Scientist: The target is a cupin domain-containing protein from Actinomycetes: MSGLWRIGPEEGAEFPYKPADTDTFHVIEGEAELETPDGEKIEVVAGGIYSFPAGFTATWRTRSPFMKFFVVG

The starting antibody Fv, numbered sequentially along each chain, is: VH: EVQLVESGAEVKKPGSSVKVSCKASGYAFKIYDMHWVRQAPGQGLEWMGGIMLMYEYEYYAQKFQGRVTITADESTSTAYMELSSLRSEDTAVYYCARTPSEWYDGMDVWGQGTTVTVSS VL: QSALTQPASVSGSLGQSVTISCTGTSSYIGAGTYVSWYQQHPGKAPNLMIYENKRASGVSNRFSGSKSGNTASLTISGLQAEDEADYYCSSFNWKLGYVFGGGTKLTVL

Co-folded model of the target and the binder:
């Protein structure tokens, strides 16, 4: 399954990121931070390609308007 | 074709709970968000909460925090909203509606609505 | 009270244009926010008309949306009898979730 996923312009949006299936995505616009439970911080930024397996757990913090093209599964 | 079909009308007593179902068809259930919106007679639309199915994350309007529970069953493509401690002012039509994970923040497909009447 | 303010009613004659306003704080209506508009006929579910100033699929080009400052606007040109309905604006805020305006009843004269 694939698509575009977008978070609006509000800075500071925060939610638990827990992909139900492997989430592979290309960041089209903006940036975000993923913070794992042990405190590791992973930057996702425009132009980057990232993949997180099913069961990966982090806090997603959007820093800007954000858009990604994703493929799950 | 994309459809959301809700469960039938309910008549409830104050203090009880109601659980409304919303069966989705015609699209990839997991990659859309599902929302619950209610409308009391003669009143406007009121958002209650939603679920990001792709991330198993629920969020709720502050007004309903603690009384509403939103769940989903991916195997049946069905979302649920349970509202507890019912009062007469909870009498309303309850809609499910989806938002795409794409550029929309709009609810592009709606269920037909479930009438819940709370009376003693 | 809704965080989005709409007029309670507007009216226009057949063939004319009307504009329905939706005003909020910058948290809901401002640069980089997404405003949607819904039409609701009596006894029916709402129908998405406008999102991000674009028409939803199948919606007539008589409907258009715009946003300036903290005000979003829905404009309906060439008014037809079937346009008589309630209209709601909606927006999203990550701390507060979705919000709807109080609704505007459009009467076609």
């Amino acid at each position: 399954m694939s698509g575009l996923w977008r978070i609006g312009p509000e800075e500071g949006a925060e939610f638990p990121y827990k992909p139900a299936d492997t989430d592979t995505f290309h960041v089209i616009e903006g940036e975000a931070e993923l913070e794992t439970p042990d405190g590791e911080k992973i930057e996702v930024v425009a132009g980057g390609i990232y993949s997180f397996p099913a069961g990966f757990t982090a806090t997603w913090r959007t820093r800007s308007p954000f858009m990604k093209f994703f493929v799950v599964g | 074709e994309v459809q959301l079909v809700e469960s039938g009308a309910e008549v409830k007593k104050p203090g009880s709970s109601v659980k409304v179902s919303c069966k989705a068809s015609g699209y990839a259930f997991k990659i859309y968000d599902m929302h619950w919106v209610r409308q009391a007679p003669g009143q406007g639309l009121e958002w209650m909460g939603g679920i990001m199915l792709m991330y198993e994350y629920e969020y709720y309007a502050q007004k309903f925090q603690g009384r509403v529970t939103i769940t989903a069953d991916e195997s049946t493509s069905t979302a649920y909203m349970e509202l507890s401690s019912l009062r007469s002012e909870d009498t309303a039509v309850y809609y499910c509606a989806r938002t795409p994970s794409e550029w929309y923040d709009g609810m592009d497909v709606w269920g037909q609505g479930t009438t819940v009447t709370v009376s003693s | 009270q809704s965080a989005l303010t709409q007029p309670a009613s507007v009216s226009g004659s057949l063939g004319q244009s009307v504009t329905i306003s939706c005003t909020g704080t910058s948290s809901y209506i401002g640069a980089g926010t997404y405003v949607s508009w819904y039409q609701q006929h009596p006894g029916k579910a709402p129908n998405l008309m406008i999102y991000e100033n674009k028409r939803a699929s199948g919606v007539s080009n008589r409907f258009s949306g715009s946003k300036s400052g903290n005000t979003a606007s829905l404009t309906i040109s060439g008014l037809q009898a079937e346009d008589e309905a309630d209209y709601y604006c909606s927006s999203f805020n990550w701390k507060l979730g979705y919000v709807f305006g109080g609704g505007t009843k459009l009467t076609v004269l």

All structures and binding outcomes here are predictions, with no measurements behind them.

What does heavy-chain E102R, in CDR-H3, do in the first trial?

Colleague: Predicted affinity is about level, so the start remains the incumbent. The glutamate rests against target L4 and shares a backbone hydrogen bond with it. Arginine lies against target W5 and R6 instead, apparently an even trade.

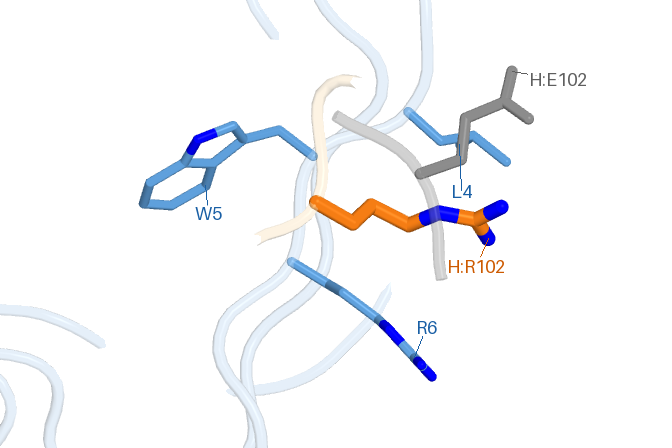
Heavy-chain E102R beside target L4, W5 and R6, with the old side chain gray, the new one orange and the target's residues blue. Throughout, dashed lines are the polar contacts of just the one model drawn; a bond that most other predictions lack is treated as absent in the text.

Scientist: What about light-chain Y34D/W94L?

Colleague: The pair scores below the incumbent. Y34 in CDR-L1 covers target R6, G8 and P9, while W94 in CDR-L3 meets target I7, A13 and F15. The variant cannot be placed reliably. Losing broad aromatic surfaces probably hurts, though neither substitution can be blamed alone.

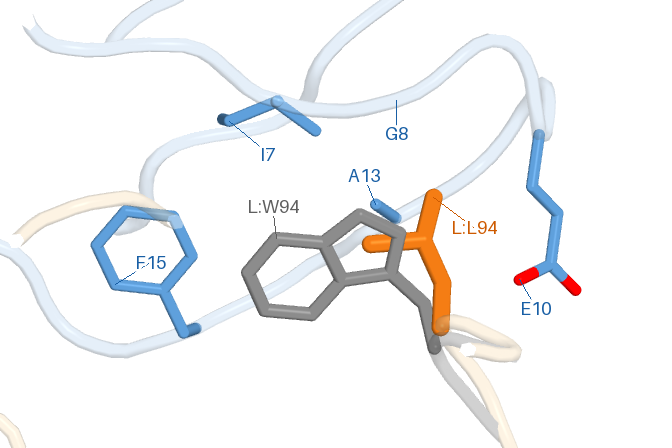
Light-chain W94L, overlaid on the earlier pose, with target I7, A13 and F15.

Scientist: And light-chain T33K, in CDR-L1?

Colleague: Predicted affinity rises, and this becomes the incumbent. Threonine only grazes target P9. The longer, positively charged lysine reaches target E10 and E11 and forms salt bridges with them, so complementing this acidic loop likely explains the gain.

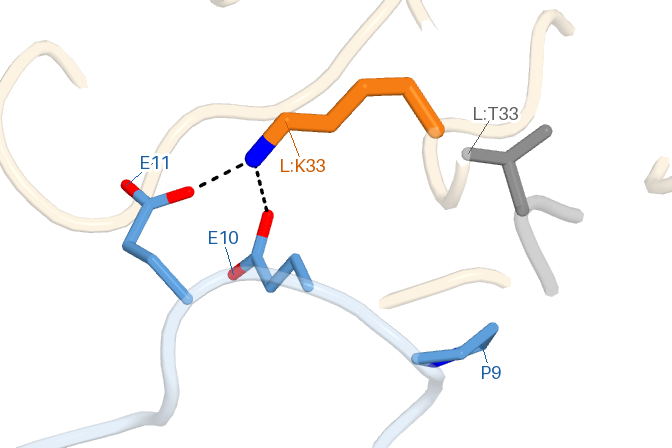
Light-chain T33K with target P9, E10 and E11.

Scientist: How does light-chain F92Y/N93H, in CDR-L3, fare?

Colleague: It is predicted to weaken binding greatly and is dropped. In the incumbent, F92 just brushes target E10, and N93 skims target E10 and E11. The variant has no dependable pose, and such faint contacts don't explain so large a loss.

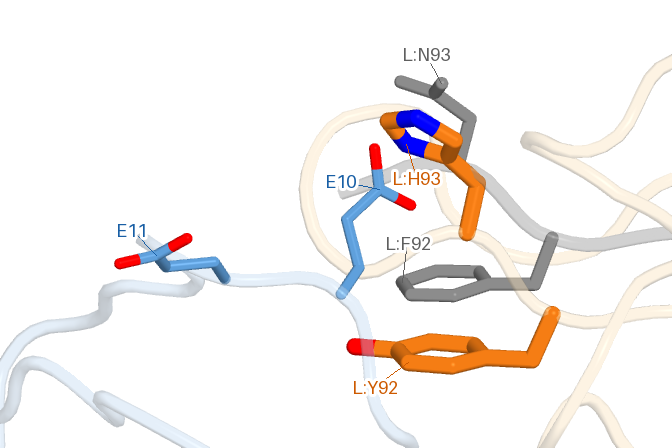
Light-chain F92Y/N93H beside target E10 and E11.

Scientist: What happens with heavy-chain M54W, in CDR-H2?

Colleague: It scores far below the incumbent. Methionine sits against target F70, while its backbone hydrogen-bonds to that of target A20. A rigid, bulky indole may not fit where a flexible side chain does, although no trustworthy pose is available to show it.

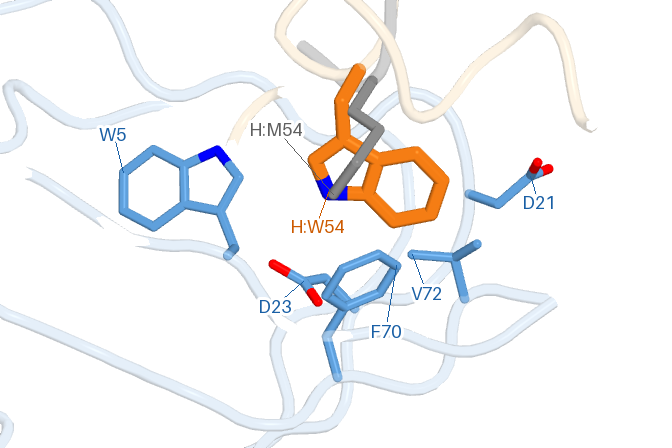
Heavy-chain M54W, overlaid on the earlier pose, with target W5, F70 and V72.

Scientist: Next is heavy-chain Y55M/light-chain W94K. How does it compare?

Colleague: Predicted affinity falls steeply, so neither is kept. Heavy-chain Y55, in CDR-H2, nestles among target W5, F15 and Y17 and hydrogen-bonds to target K68. Light-chain W94 contacts target I7, A13 and F15 and hydrogen-bonds to target E10. The variant's placement is uncertain, but methionine lacks the ring and hydroxyl, and lysine brings charge to a largely nonpolar patch. Either could be costly.

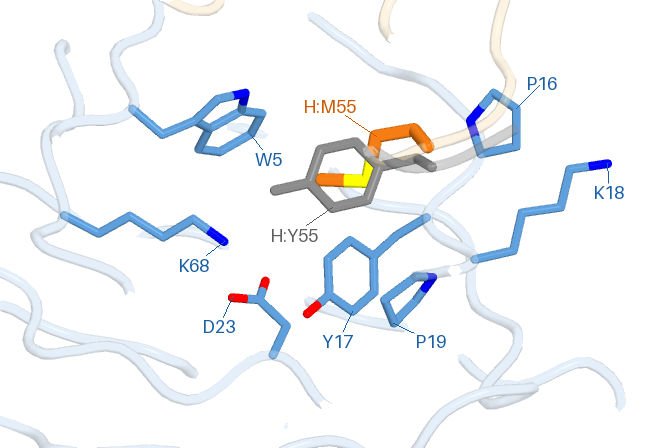
Heavy-chain Y55M with target W5, Y17, D23 and K68.

Scientist: And heavy-chain Y57L, also in CDR-H2?

Colleague: It is predicted to destabilize the complex severely, and the incumbent stays. The tyrosine lies against target F15 and P16, whereas the leucine variant finds no convincing pose. A branched aliphatic group may be a poor stand-in for the flat ring here.

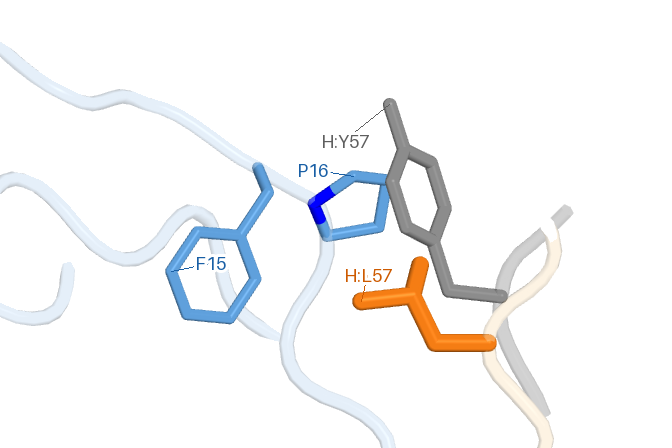
Heavy-chain Y57L beside target F15 and P16.

Scientist: What does heavy-chain Y57G give?

Colleague: It also scores far below the incumbent, again without a reliable pose. Glycine removes the side chain that meets target F15 and P16 and may loosen the loop. In this background, neither replacement seems to supply what tyrosine does.

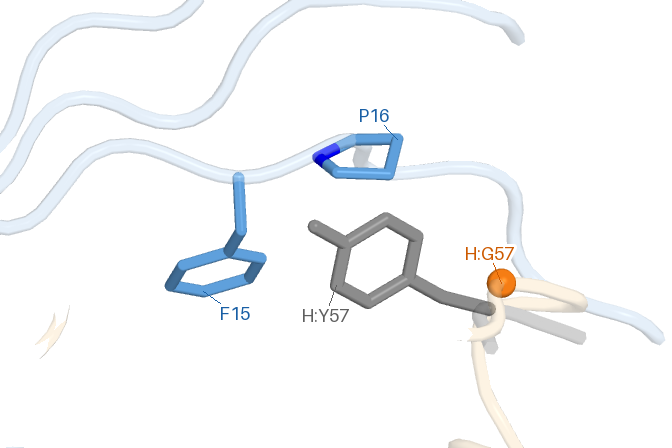
Heavy-chain Y57G beside target F15 and P16.

Scientist: How about heavy-chain Y55N/light-chain F92Y?

Colleague: Predicted affinity falls sharply, and the pair is set aside. Asparagine is probably too short to fill the space among target W5, F15 and Y17 or to reach target K68. Light-chain F92 has only a glancing contact with target E10. Still, the binding mode is unresolved, and F92Y also appears in an earlier losing pair, so either substitution may contribute.

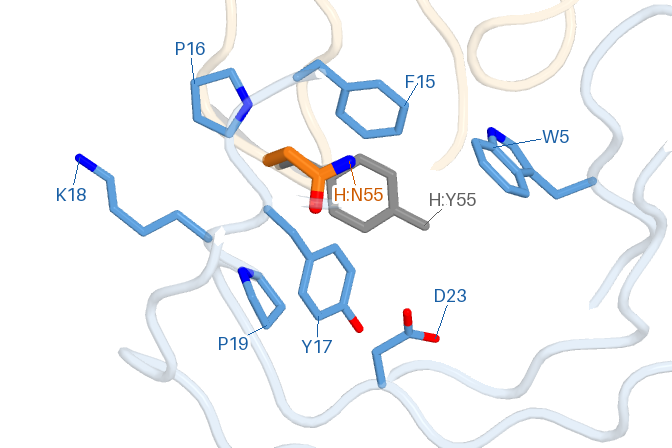
Heavy-chain Y55N with target W5, F15 and Y17.

Scientist: What is the outcome for heavy-chain S101P, in CDR-H3?

Colleague: It is predicted to strengthen binding greatly and becomes the incumbent. Serine touches target W5 and hydrogen-bonds to the backbone of target L4. Proline keeps the W5 contact and makes a backbone-to-backbone hydrogen bond with target R6 instead, while heavy-chain M54 gains contact with target W5. Proline's ring restricts the backbone, plausibly holding the loop in a shape that pairs with this target strand.

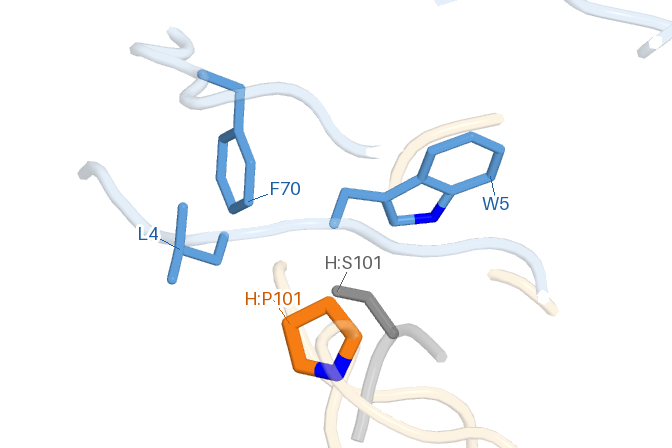
Heavy-chain S101P with target L4, W5 and F70.

Scientist: And heavy-chain K30R/P101S?

Colleague: That scores far below the incumbent. At position 30, in CDR-H1, arginine preserves lysine's contact with target M1 and its salt bridge to target D21. Serine at 101, however, only skims target L4, W5 and R6. The hydrogen bonds from heavy-chain 101 and 102 to target R6 disappear, and light-chain W94 leaves target I7, although heavy-chain Y55 gains a hydrogen bond to target D23. Given the previous trial, losing proline is the likelier cause, but K30R is not tested alone.

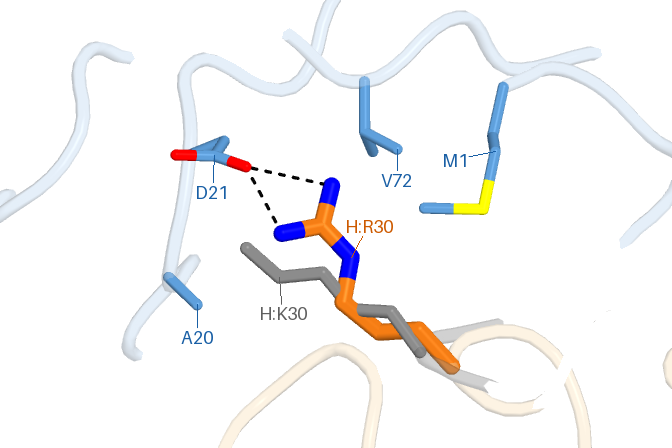
Heavy-chain K30R with target M1, A20 and D21.

Scientist: Where does heavy-chain Y57N/Y104V land?

Colleague: It scores above the incumbent, and both substitutions are carried forward. N57 keeps contact with target P16 but gives up target F15. In CDR-H3, Y104 lies against target R6, whereas the smaller valine meets target G8. Light-chain W94 gains a backbone hydrogen bond to target E10, and heavy-chain K30 loses some contact with target D21. So position 57 can do without a ring, at least alongside V104, though this trial cannot divide the credit.

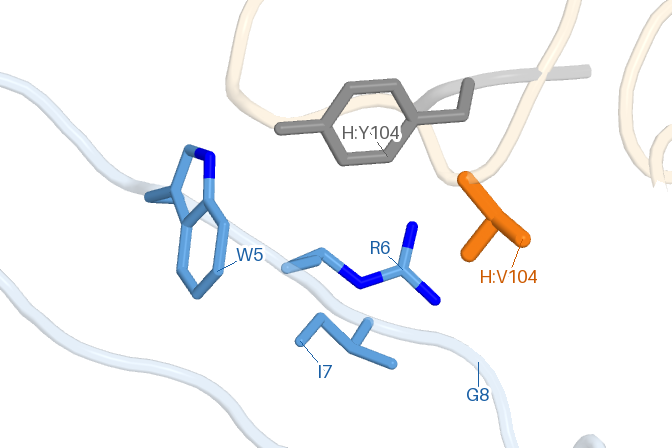
Heavy-chain Y104V with target R6, I7 and G8.

Scientist: What does heavy-chain V104Y do on its own?

Colleague: Predicted affinity falls a long way, so valine stays. Tyrosine touches target I7 as well as G8, but heavy-chain E102 loses its backbone hydrogen bonds to target L4 and R6, and light-chain W94 loses its backbone bond to target E10. With N57 present, valine clearly matters, perhaps because the larger ring pushes its neighbors out of position.

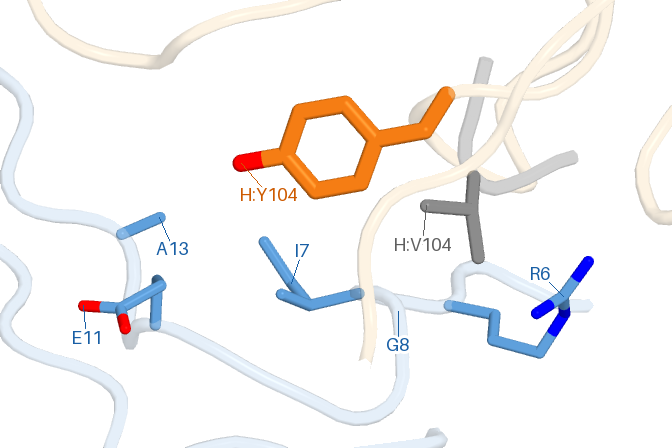
Heavy-chain V104Y with target R6, I7 and G8.

Scientist: How does heavy-chain L53V/Y55G, in CDR-H2, compare?

Colleague: It is predicted to destabilize the complex greatly and is discarded. L53 hardly reaches target A20, whereas Y55 engages target W5, F15, Y17 and K68. Stripping away that tyrosine is the more plausible cause, but the substitutions come together and the variant has no credible pose.

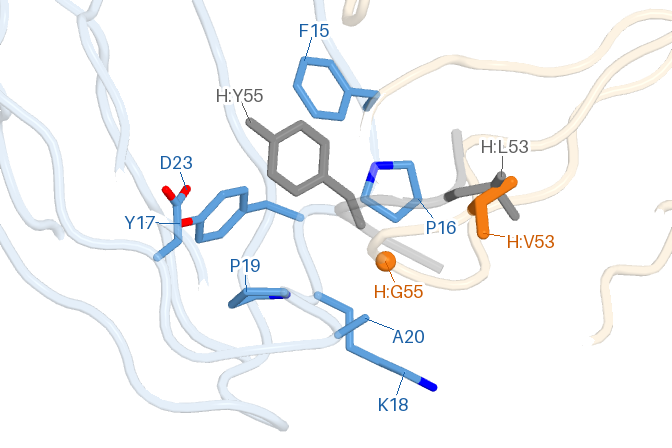
Heavy-chain L53V/Y55G, overlaid on the earlier pose, with target F15, Y17 and A20.

Scientist: And heavy-chain E102D/light-chain F92W?

Colleague: The pair scores far below the incumbent. Aspartate touches target R6 but lacks glutamate's contact with target L4 and its backbone hydrogen bonds to L4 and R6. Light-chain F92 by now rests against target E10, which tryptophan only grazes, and heavy-chain A28 loses target M1. Disturbed strand pairing may contribute, but E102R gives up the L4 bond at no evident cost in the starting design, so the bulkier tryptophan could matter too.

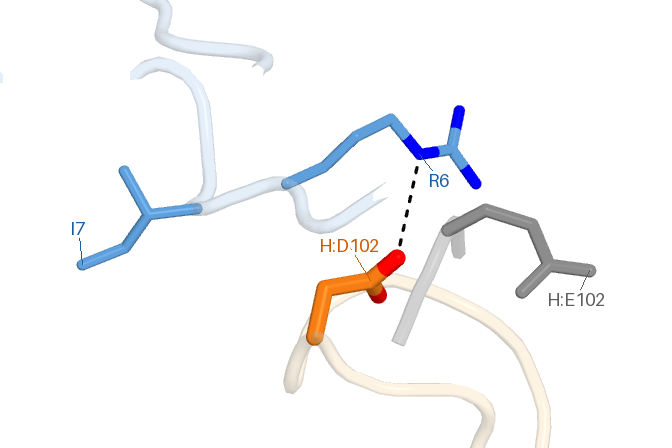
Heavy-chain E102D, with the old binder overlaid on the new pose, beside target R6 and I7.

Scientist: Which design is best overall?

Colleague: The one carrying heavy-chain Y57N/S101P/Y104V and light-chain T33K. It scores far above the start, and its interface is modelled with confidence: VH: EVQLVESGAEVKKPGSSVKVSCKASGYAFKIYDMHWVRQAPGQGLEWMGGIMLMYENEYYAQKFQGRVTITADESTSTAYMELSSLRSEDTAVYYCARTPPEWVDGMDVWGQGTTVTVSS VL: QSALTQPASVSGSLGQSVTISCTGTSSYIGAGKYVSWYQQHPGKAPNLMIYENKRASGVSNRFSGSKSGNTASLTISGLQAEDEADYYCSSFNWKLGYVFGGGTKLTVL

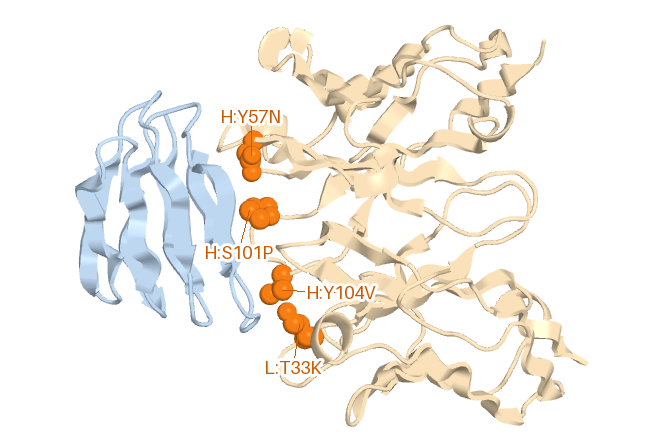
The whole final complex, with the target pale blue, the binder pale orange and the side chains that differ from the start as orange spheres.

Scientist: So what does this target want from a binder?

Colleague: The predictions favor a CDR-H3 that hydrogen-bonds along the target strand from L4 to R6, with proline at heavy-chain 101 and a compact valine at 104, the latter alongside N57. They also favor a positive side chain at light-chain 33, facing the acidic loop around target E10.

The best design keeps aromatic rings at heavy-chain Y55, among target W5, F15 and Y17, and at light-chain W94, against target I7, A13 and F15. Every variant replacing either scores lower, though always with a second substitution present. Flexible heavy-chain M54 meets target W5 and F70, and salt bridges join heavy-chain K30 to target D21 and light-chain E52 to target R6.

The predictions argue against tryptophan at heavy-chain 54, leucine or glycine at 57, and tyrosine at 104 when 57 is asparagine. Enlarging light-chain F92 also looks risky, though that evidence comes only from paired substitutions.